The target is a STAS/SEC14 domain-containing protein from unclassified Deltaproteobacteria.

Target sequence: MSEIVIDHSCKPIIFAKFTGPPEDQGILKYLDASDVDIARGEPYVLILEAMKLDTLSTTQRKLFASWIETNRLEIQRLCAGQAYVVPSVLQRMVIRSIFMLQPMPVAYKVFSTPKEAWEWCLERLEENNVTFEERIRTCPISA

Starting binder: SRRARIRALEDEAERLYRRMRRKAGADDDDDDDENGAIVRSFPASDKAEFQRLIDAIQALLESA

In silico complex, binder last:
């Protein structure tokens, strides 16, 4: 059974990771956590690492799209960027598939490594004038 | 072979995506979408075809 791990220790960077193929329960847990992050009302950036994202069914892709539709205005207001750490062409296409169902309202980018995603997220925070502690400039995720 | 069929479908999906972006006025060397608003300009038939290509690839991967 795959797990969803969500790490808030380096806010405003939120790091989420699916440890295996995403399953319905893990997806709902991720979306519930995303609801909490939106409700907190603070600017953020998201990094989602998902090495098996290519397994998302059409129904599961629609769950993500429906969440975006429901929360579009809050995402636009609060999220400075979304980074996806996925290693394959097909996984990138799955992300594109979701965004064709419901466009992502903020900047997003795809990376092969968490370190690259971390650096991009810091740039997004700076460009959007979001303050953060200097300690998060060093990515805590070992390669 | 199955791998060759998967690669062909992936290439087709990539070409389709790039064409959709070009028709909507996106720069070809910008493979990052700074936001997804451009997707609203994509023809519905192209979006549907993209979904079919993804489904076909996934079906090939699932058929052991």
């Amino acid at each position: 059974m795959s797990e969803i791990v969500i790490d808030h220790s380096c806010k405003p960077i939120i790091f989420a990771k699916f440890t295996g193929p995403p399953e319905d329960q893990g997806i709902l847990k991720y979306l519930d956590a995303s609801d909490v992050d939106i409700a907190r009302g603070e600017p953020y950036v998201l990094i989602l690492e998902a090495m098996k994202l290519d397994t998302l069914s059409t129904t599961q892709r629609k769950l993500f799209a429906s969440w975006i539709e429901t929360n579009r205005l809050e995402i636009q207001r609060l999220c400075a960027g979304q980074a996806y750490v996925v290693p394959s062409v097909l996984q990138r296409m799955v992300i594109r598939s979701i965004f064709m169902l419901q466009p992502m309202p903020v900047a997003y980018k795809v990376f092969s490594t968490p370190k690259e995603a971390w650096e991009w997220c810091l740039e997004r925070l700076e460009e959007n004038n979001v303050t953060f502690e200097e300690r998060i400039r060093t990515c805590p995720i070992s390669a | 072979s199955r791998r060759a069929r998967i690669r062909a479908l992936e290439d087709e999906a990539e070409r389709l995506y790039r064409r959709m972006r070009r028709k909507a006025g996106a720069d070809d060397d910008d493979d990052d979408d700074e936001n997804g608003a451009i997707v609203r300009s994509f023809p519905a038939s192209d979006k549907a075809e993209f979904q079919r290509l993804i489904d076909a690839i996934q079906a090939l991967l699932e058929s052991a």

All structures and binding effects here are computed rather than measured, so they may be mistaken.

Round 1 tests K47R/F50I, and predicted binding is greatly reduced. In the binder's third helix, Lys47 rests against target Met100, while Phe50 spans target Met93, Arg96, Ser97 and Met100. The variant cannot be placed reliably on the target. Isoleucine probably covers less of this patch than a ring does, though Arg47 may share the blame. The starting binder remains the working design.

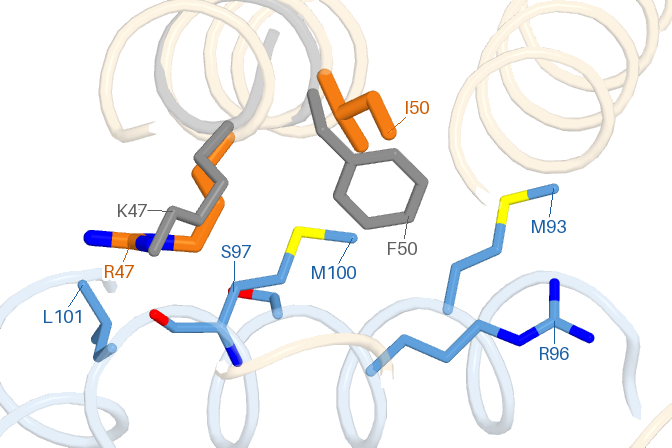
K47R/F50I on the earlier pose near target Met93, Arg96 and Met100, with old side chains gray, new ones orange and target residues blue. The close-ups each come from a single predicted structure, whose polar contacts are dashed; the text counts only contacts that most of the models share.

Round 2, V39L/Q58E, scores below the working design. In the second helix, Leu39 keeps valine's contact with target Pro103 but trades Met100 for Phe99. In the third, Gln58 hydrogen-bonds to target Arg61 and the backbone of Asp54 and Leu56, whereas Glu58 merely touches target Thr55 and Ser57. Glutamate lacks the amide's hydrogen-bond donor, but either replacement could be responsible.

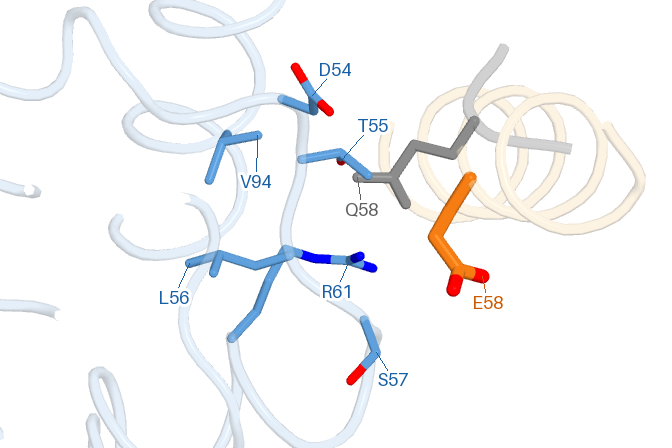
Q58E beside target Asp54, Leu56 and Arg61.

In round 3, E10W/L61E is expected to reduce affinity sharply. Trp10, in the first helix, settles against target Leu90 and Met93, which glutamate only grazes. In the third helix, Glu61 replaces a leucine at the edge of target Leu90 and brings negative charge near target Asp54. Binder Ile57 also loses Leu90. Repulsion may outweigh the added burial, although the replacements are not tested separately.

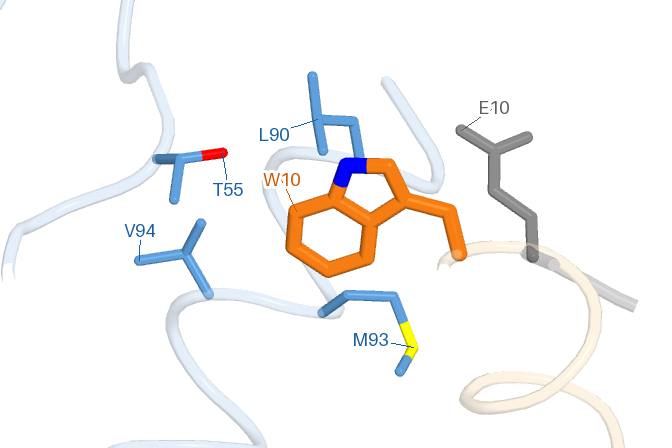
E10W with target Leu90 and Met93.

Round 4 makes the single replacement M20V, and predicted binding is reduced. Met20 reaches from the first helix to target Met100, while valine makes no lasting contact, presumably because it is too short. Farther away, binder Gln58 loses its hydrogen bonds, suggesting that the fit shifts across the interface.

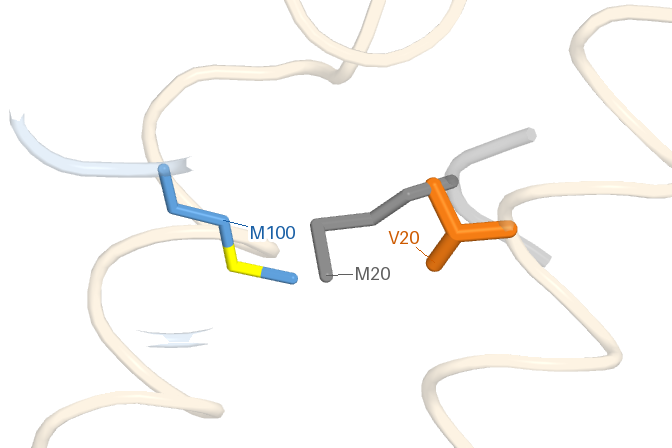
M20V next to target Met100.

R18E/F50D, in round 5, scores far below the working design. Arg18 in the first helix lies near target Arg96, so reversing its charge could relieve repulsion. However, Asp50 substitutes a small, charged group for the ring covering target Met93 and Met100, and no dependable complex emerges. Losing that ring is the likelier cause, as in round 1, though neither round isolates it.

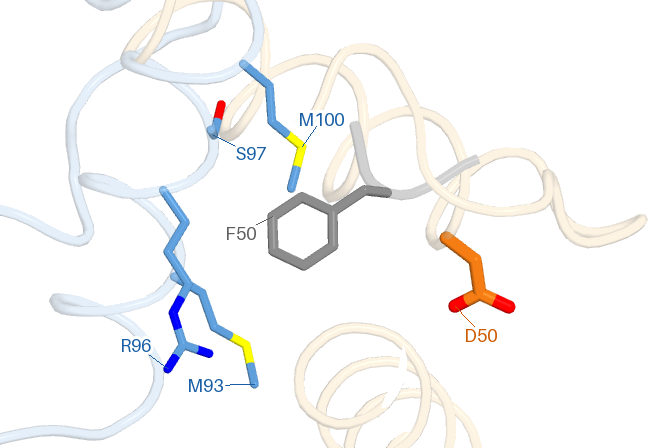
F50D on the earlier pose, with target Met93, Arg96, Ser97 and Met100.

Round 6 tries V39W, which is expected to reduce affinity greatly. Binder Val39 fits against target Met100 and Pro103, and with tryptophan the binding arrangement becomes uncertain. The large indole probably overfills the space between the second helix and the target.

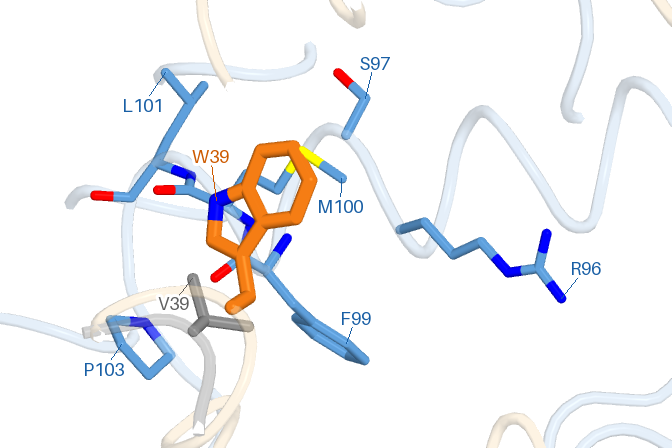
V39W on the earlier pose, near target Phe99, Met100 and Pro103.

With R40E in round 7, predicted binding is essentially unchanged. Arg40, in the second helix, sits near the like charge of target Arg72. Glu40 removes that pairing and touches target Pro103, while binder Asp33 meets target Lys109. The repulsion seems to cost little, and the replacement is not kept.

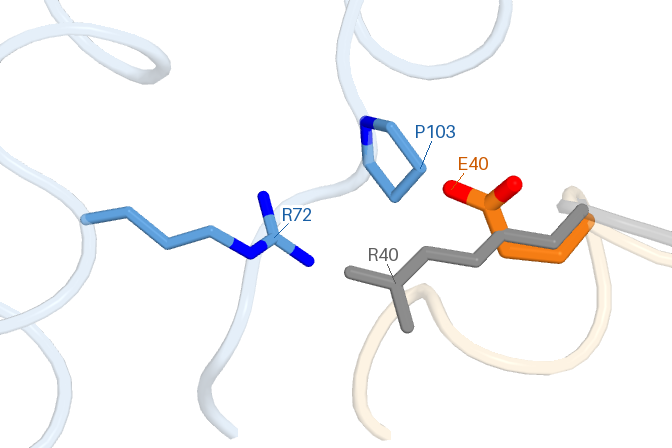
R40E with target Arg72 and Pro103.

Round 8 combines E34M/D55R and scores below the working design. Met34, in the binder's long loop, makes firmer contact with target Val106 than glutamate does. In the third helix, Asp55 has a hydrogen bond to target Thr58 and a salt bridge to target Arg61, and Arg55 retains neither. A positive charge may suit that neighborhood poorly, but its effect cannot be separated from that of Met34.

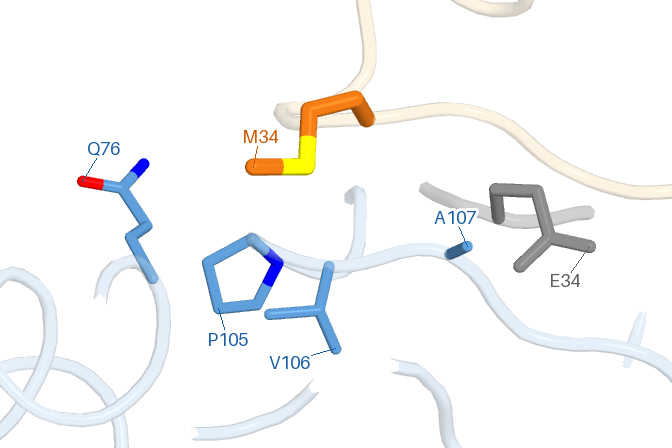
E34M near target Pro105, Val106 and Ala107, with the old binder overlaid on the new pose.

K47Y follows in round 9, and predicted binding is reduced. Tyr47 keeps lysine's contact with target Met100 and adds Leu101. Meanwhile, binder Val39 loses Met100, and binder Gln51 loses its hydrogen bond to the backbone of target Ser97. The ring may gain its contact by displacing its neighbors.

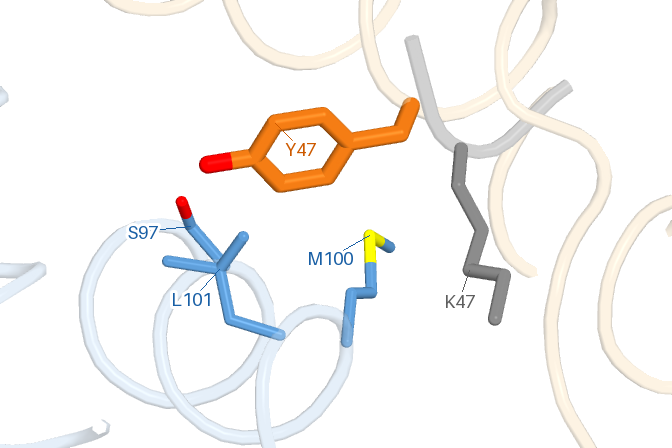
K47Y beside target Ser97, Met100 and Leu101.

In round 10, E14L/I57F is expected to reduce affinity severely. Glu14 in the first helix forms a salt bridge with target Arg96, which leucine cannot make. Ile57 in the third helix lies against target Leu90, where phenylalanine may be too bulky. The variant has no trustworthy placement, leaving both explanations open.

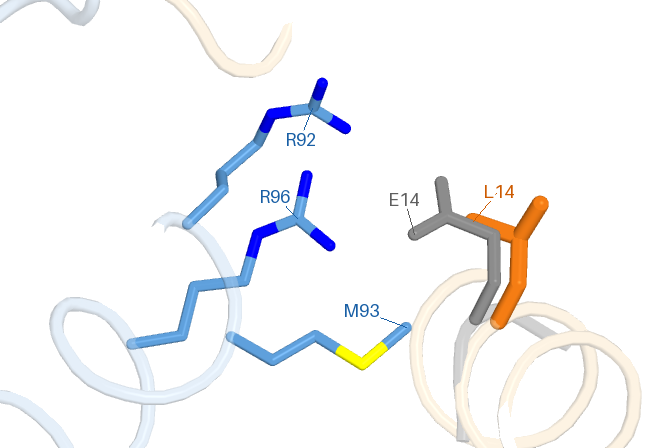
E14L on the earlier pose, with target Arg92, Met93 and Arg96.

Round 11, N35S/D55S, scores about level with the working design. In the loop, Ser35 only brushes target Val106, which asparagine contacts more fully. Ser55 gives up aspartate's bonds to target Thr58 and Arg61, while binder Ile54 and Ile57 gain target Val94 and Met93, respectively. The lost bonds appear dispensable or compensated. Neither replacement is retained.

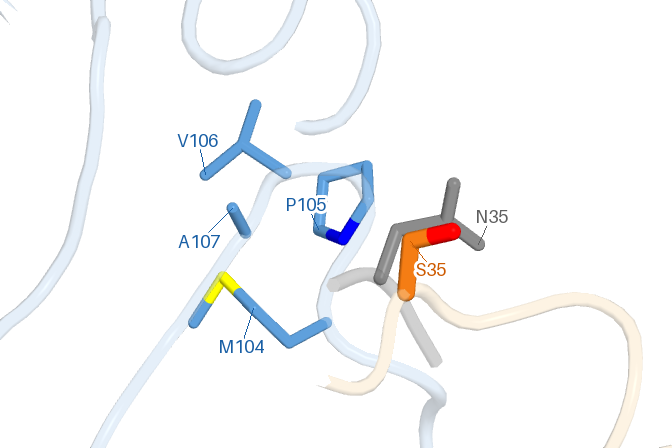
N35S near target Met104 and Val106.

Round 12 tests Q51F, and predicted binding is improved. Gln51, in the third helix, hydrogen-bonds to the side chain and backbone of target Ser97. Phe51 gives up those bonds but lies across Ser97, Met100 and Leu101. Binder Ile54 also gains target Val94, and binder Ile57 gains target Met93. The added nonpolar burial plausibly outweighs the lost hydrogen bonds, which include those from binder Asp55 to target Thr58 and from binder Gln58 to target Arg61. This variant becomes the working design.

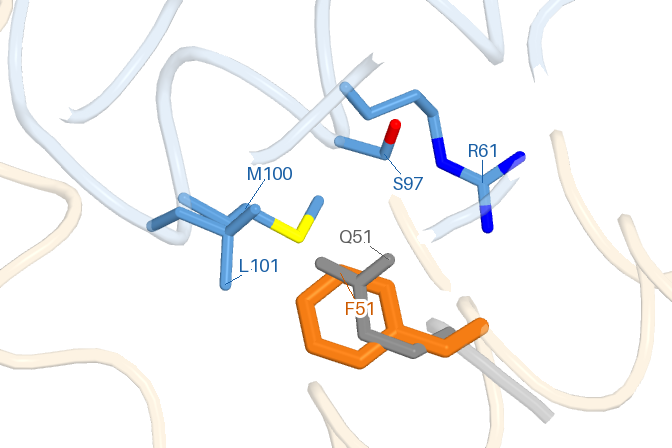
Q51F with target Ser97, Met100 and Leu101.

Q58F, in round 13, scores far below the new working design. Phe58 touches target Asp54, Thr55, Leu90 and Val94 but cannot form glutamine's hydrogen bonds to the target backbone. Binder Ile54 and Ile57 lose their recently gained contacts with target Val94 and Met93. The ring may be too large for this end of the third helix to seat well.

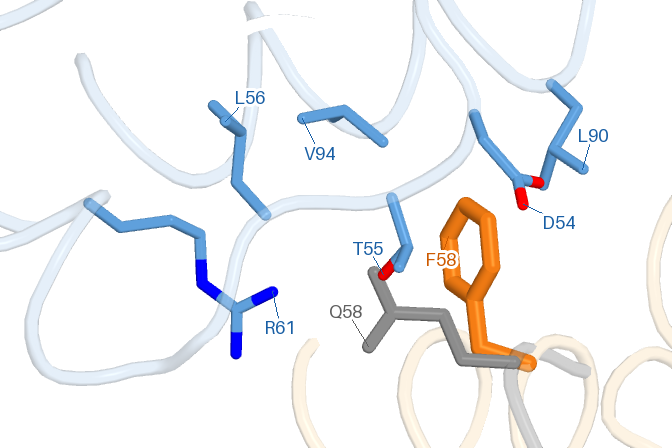
Q58F among target Asp54, Thr55, Leu90 and Val94.

In round 14, I54L is expected to reduce affinity. Leu54, in the third helix, keeps isoleucine's contacts with target Met93 and Val94 and adds Arg61. Binder Gln58 gains target Thr55 but loses its hydrogen bond to the backbone of target Asp54. These small shifts do not clearly explain the decline.

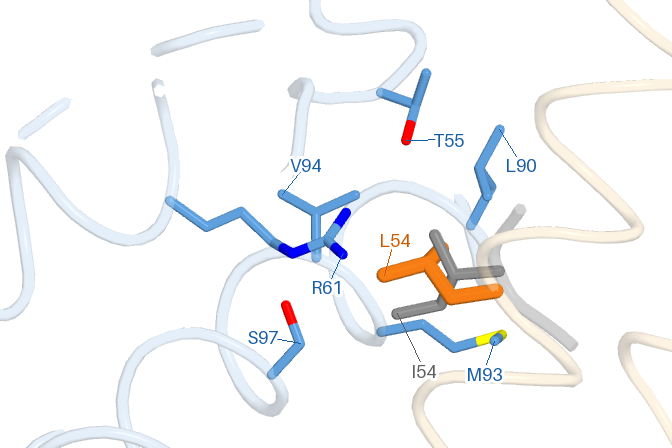
I54L with target Arg61, Met93 and Val94.

Round 15 changes the loop with D32N/D33E, and predicted binding is about the same. Both original aspartates only skim the target strand around Tyr108. Asn32 holds no stable contact, while the longer Glu33 reaches target Ala107 and Trp120 and forms a salt bridge with target Arg124. An exposed bridge from a flexible loop may be worth little. The working design stands.

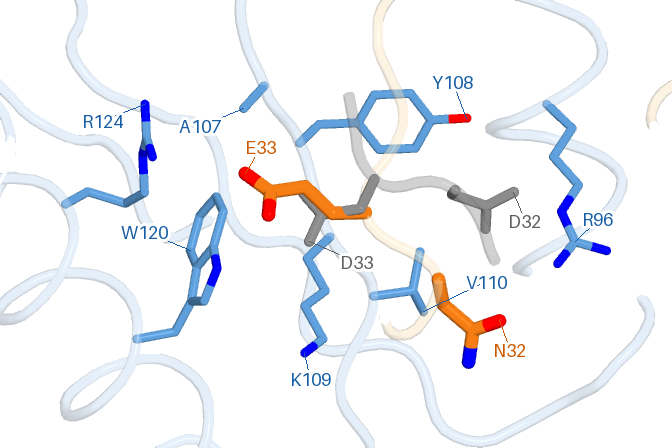
D32N/D33E near target Ala107, Tyr108, Trp120 and Arg124.

F51N/Q58L, in round 16, scores on a par with the working design. Asn51 exchanges the ring's nonpolar contacts for hydrogen bonds to target Ser97. Leu58 touches target Asp54 without glutamine's backbone bonds, and binder Asp55 regains its bond to target Thr58. Opposing effects may cancel, but neither Phe51 nor Gln58 appears indispensable. The pair is not carried forward.

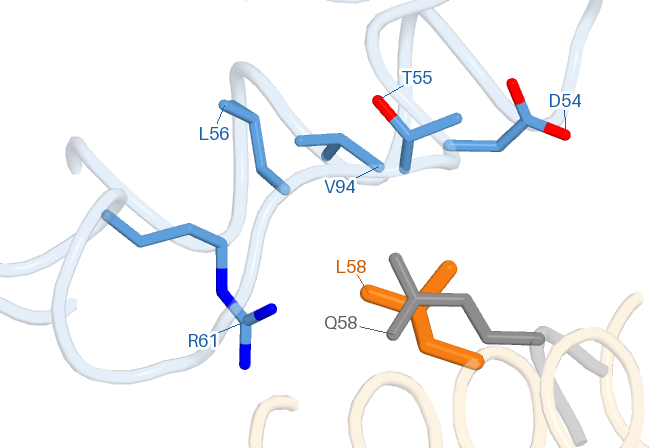
Q58L beside target Asp54, Thr55 and Leu56.

For D33V/D55F in round 17, predicted binding is reduced. Val33 loses the loop's faint contact with the target strand. Phe55 forfeits the salt bridge to target Arg61 and hardly engages the surface, and binder Phe50 loses target Ser97. Since serine is tolerated at position 55 in round 11, the missing bridge is probably not the whole explanation. Bulk there, or Val33, may also matter.

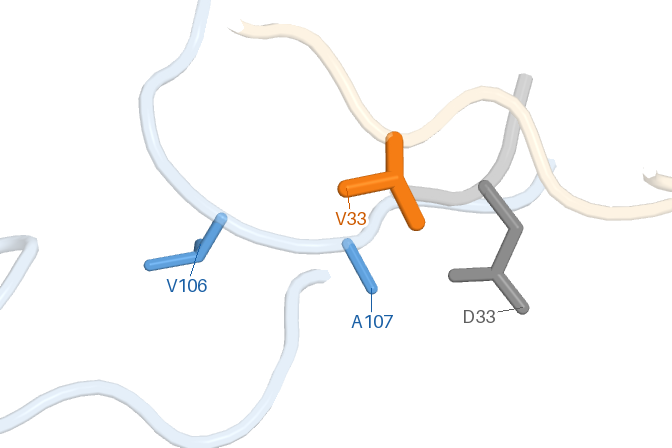
D33V near target Val106 and Ala107, with the old binder overlaid on the new pose.

Round 18 tests F50Y/I54L, which is expected to enhance affinity. Tyr50 keeps a ring against target Met93, Arg96 and Met100, gives up Ser97 and adds a hydrogen bond to Arg96. Leu54 again touches target Arg61, Met93 and Val94. Binder Glu14 gains target Val89, and binder Asp31 pairs backbone to backbone with target Val110. Because I54L alone scores lower in round 14, the gain points to tyrosine, at least alongside Leu54. Both replacements enter the working design.

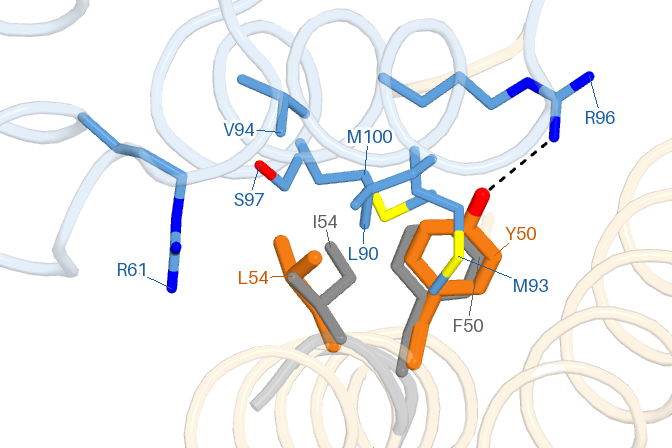
F50Y/I54L with target Arg61, Met93, Val94, Arg96 and Met100.

The best design overall carries F50Y/Q51F/I54L. It scores far above the starting binder, and its interface is predicted with confidence.

Final binder: SRRARIRALEDEAERLYRRMRRKAGADDDDDDDENGAIVRSFPASDKAEYFRLLDAIQALLESA

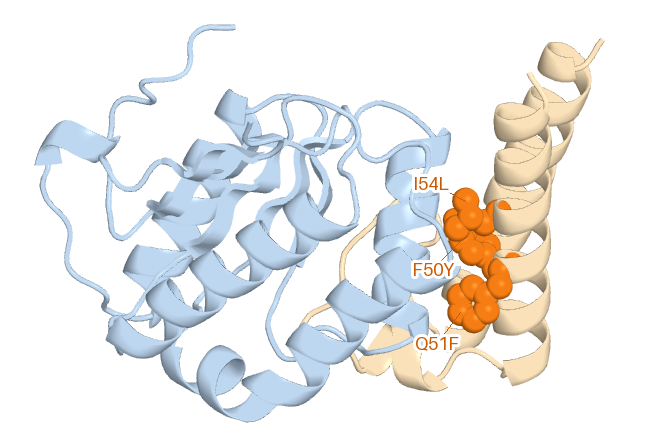
The final complex, with the target pale blue, the binder pale orange and side chains that differ from the start as orange spheres.

The predictions favor a binder that covers the target's nonpolar helical surface at Leu90, Met93, Val94, Met100 and Leu101. At its center, binder position 50 appears to need an aromatic ring, with tyrosine also bonding to target Arg96. Phenylalanine is favored over glutamine at binder position 51, although asparagine holds level when paired with Leu58. Aliphatic side chains at binder positions 54 and 57 extend the patch, with no evidence that Leu54 is itself a gain. Around target Met100, the models favor the binder's long Met20, compact Val39 and flexible Lys47.

Polar contacts border this core in the final model. Binder Glu14 and Asp31 form salt bridges with target Arg96, binder Asp55 and Gln58 engage target Arg61, and the binder's loop makes backbone hydrogen bonds with target Met104, Ala107, Tyr108 and Val110. Extra side-chain contacts from that loop, or a charge reversal at binder position 40, bring no predicted benefit.

The predictions argue against shortening binder Met20 to valine and against rings at binder positions 39, 47 and 58, even where they add contacts. Less certainly, because the evidence comes from paired replacements, they disfavor removing the ring at position 50, placing arginine or phenylalanine at position 55, and bringing negative charge close to target Asp54.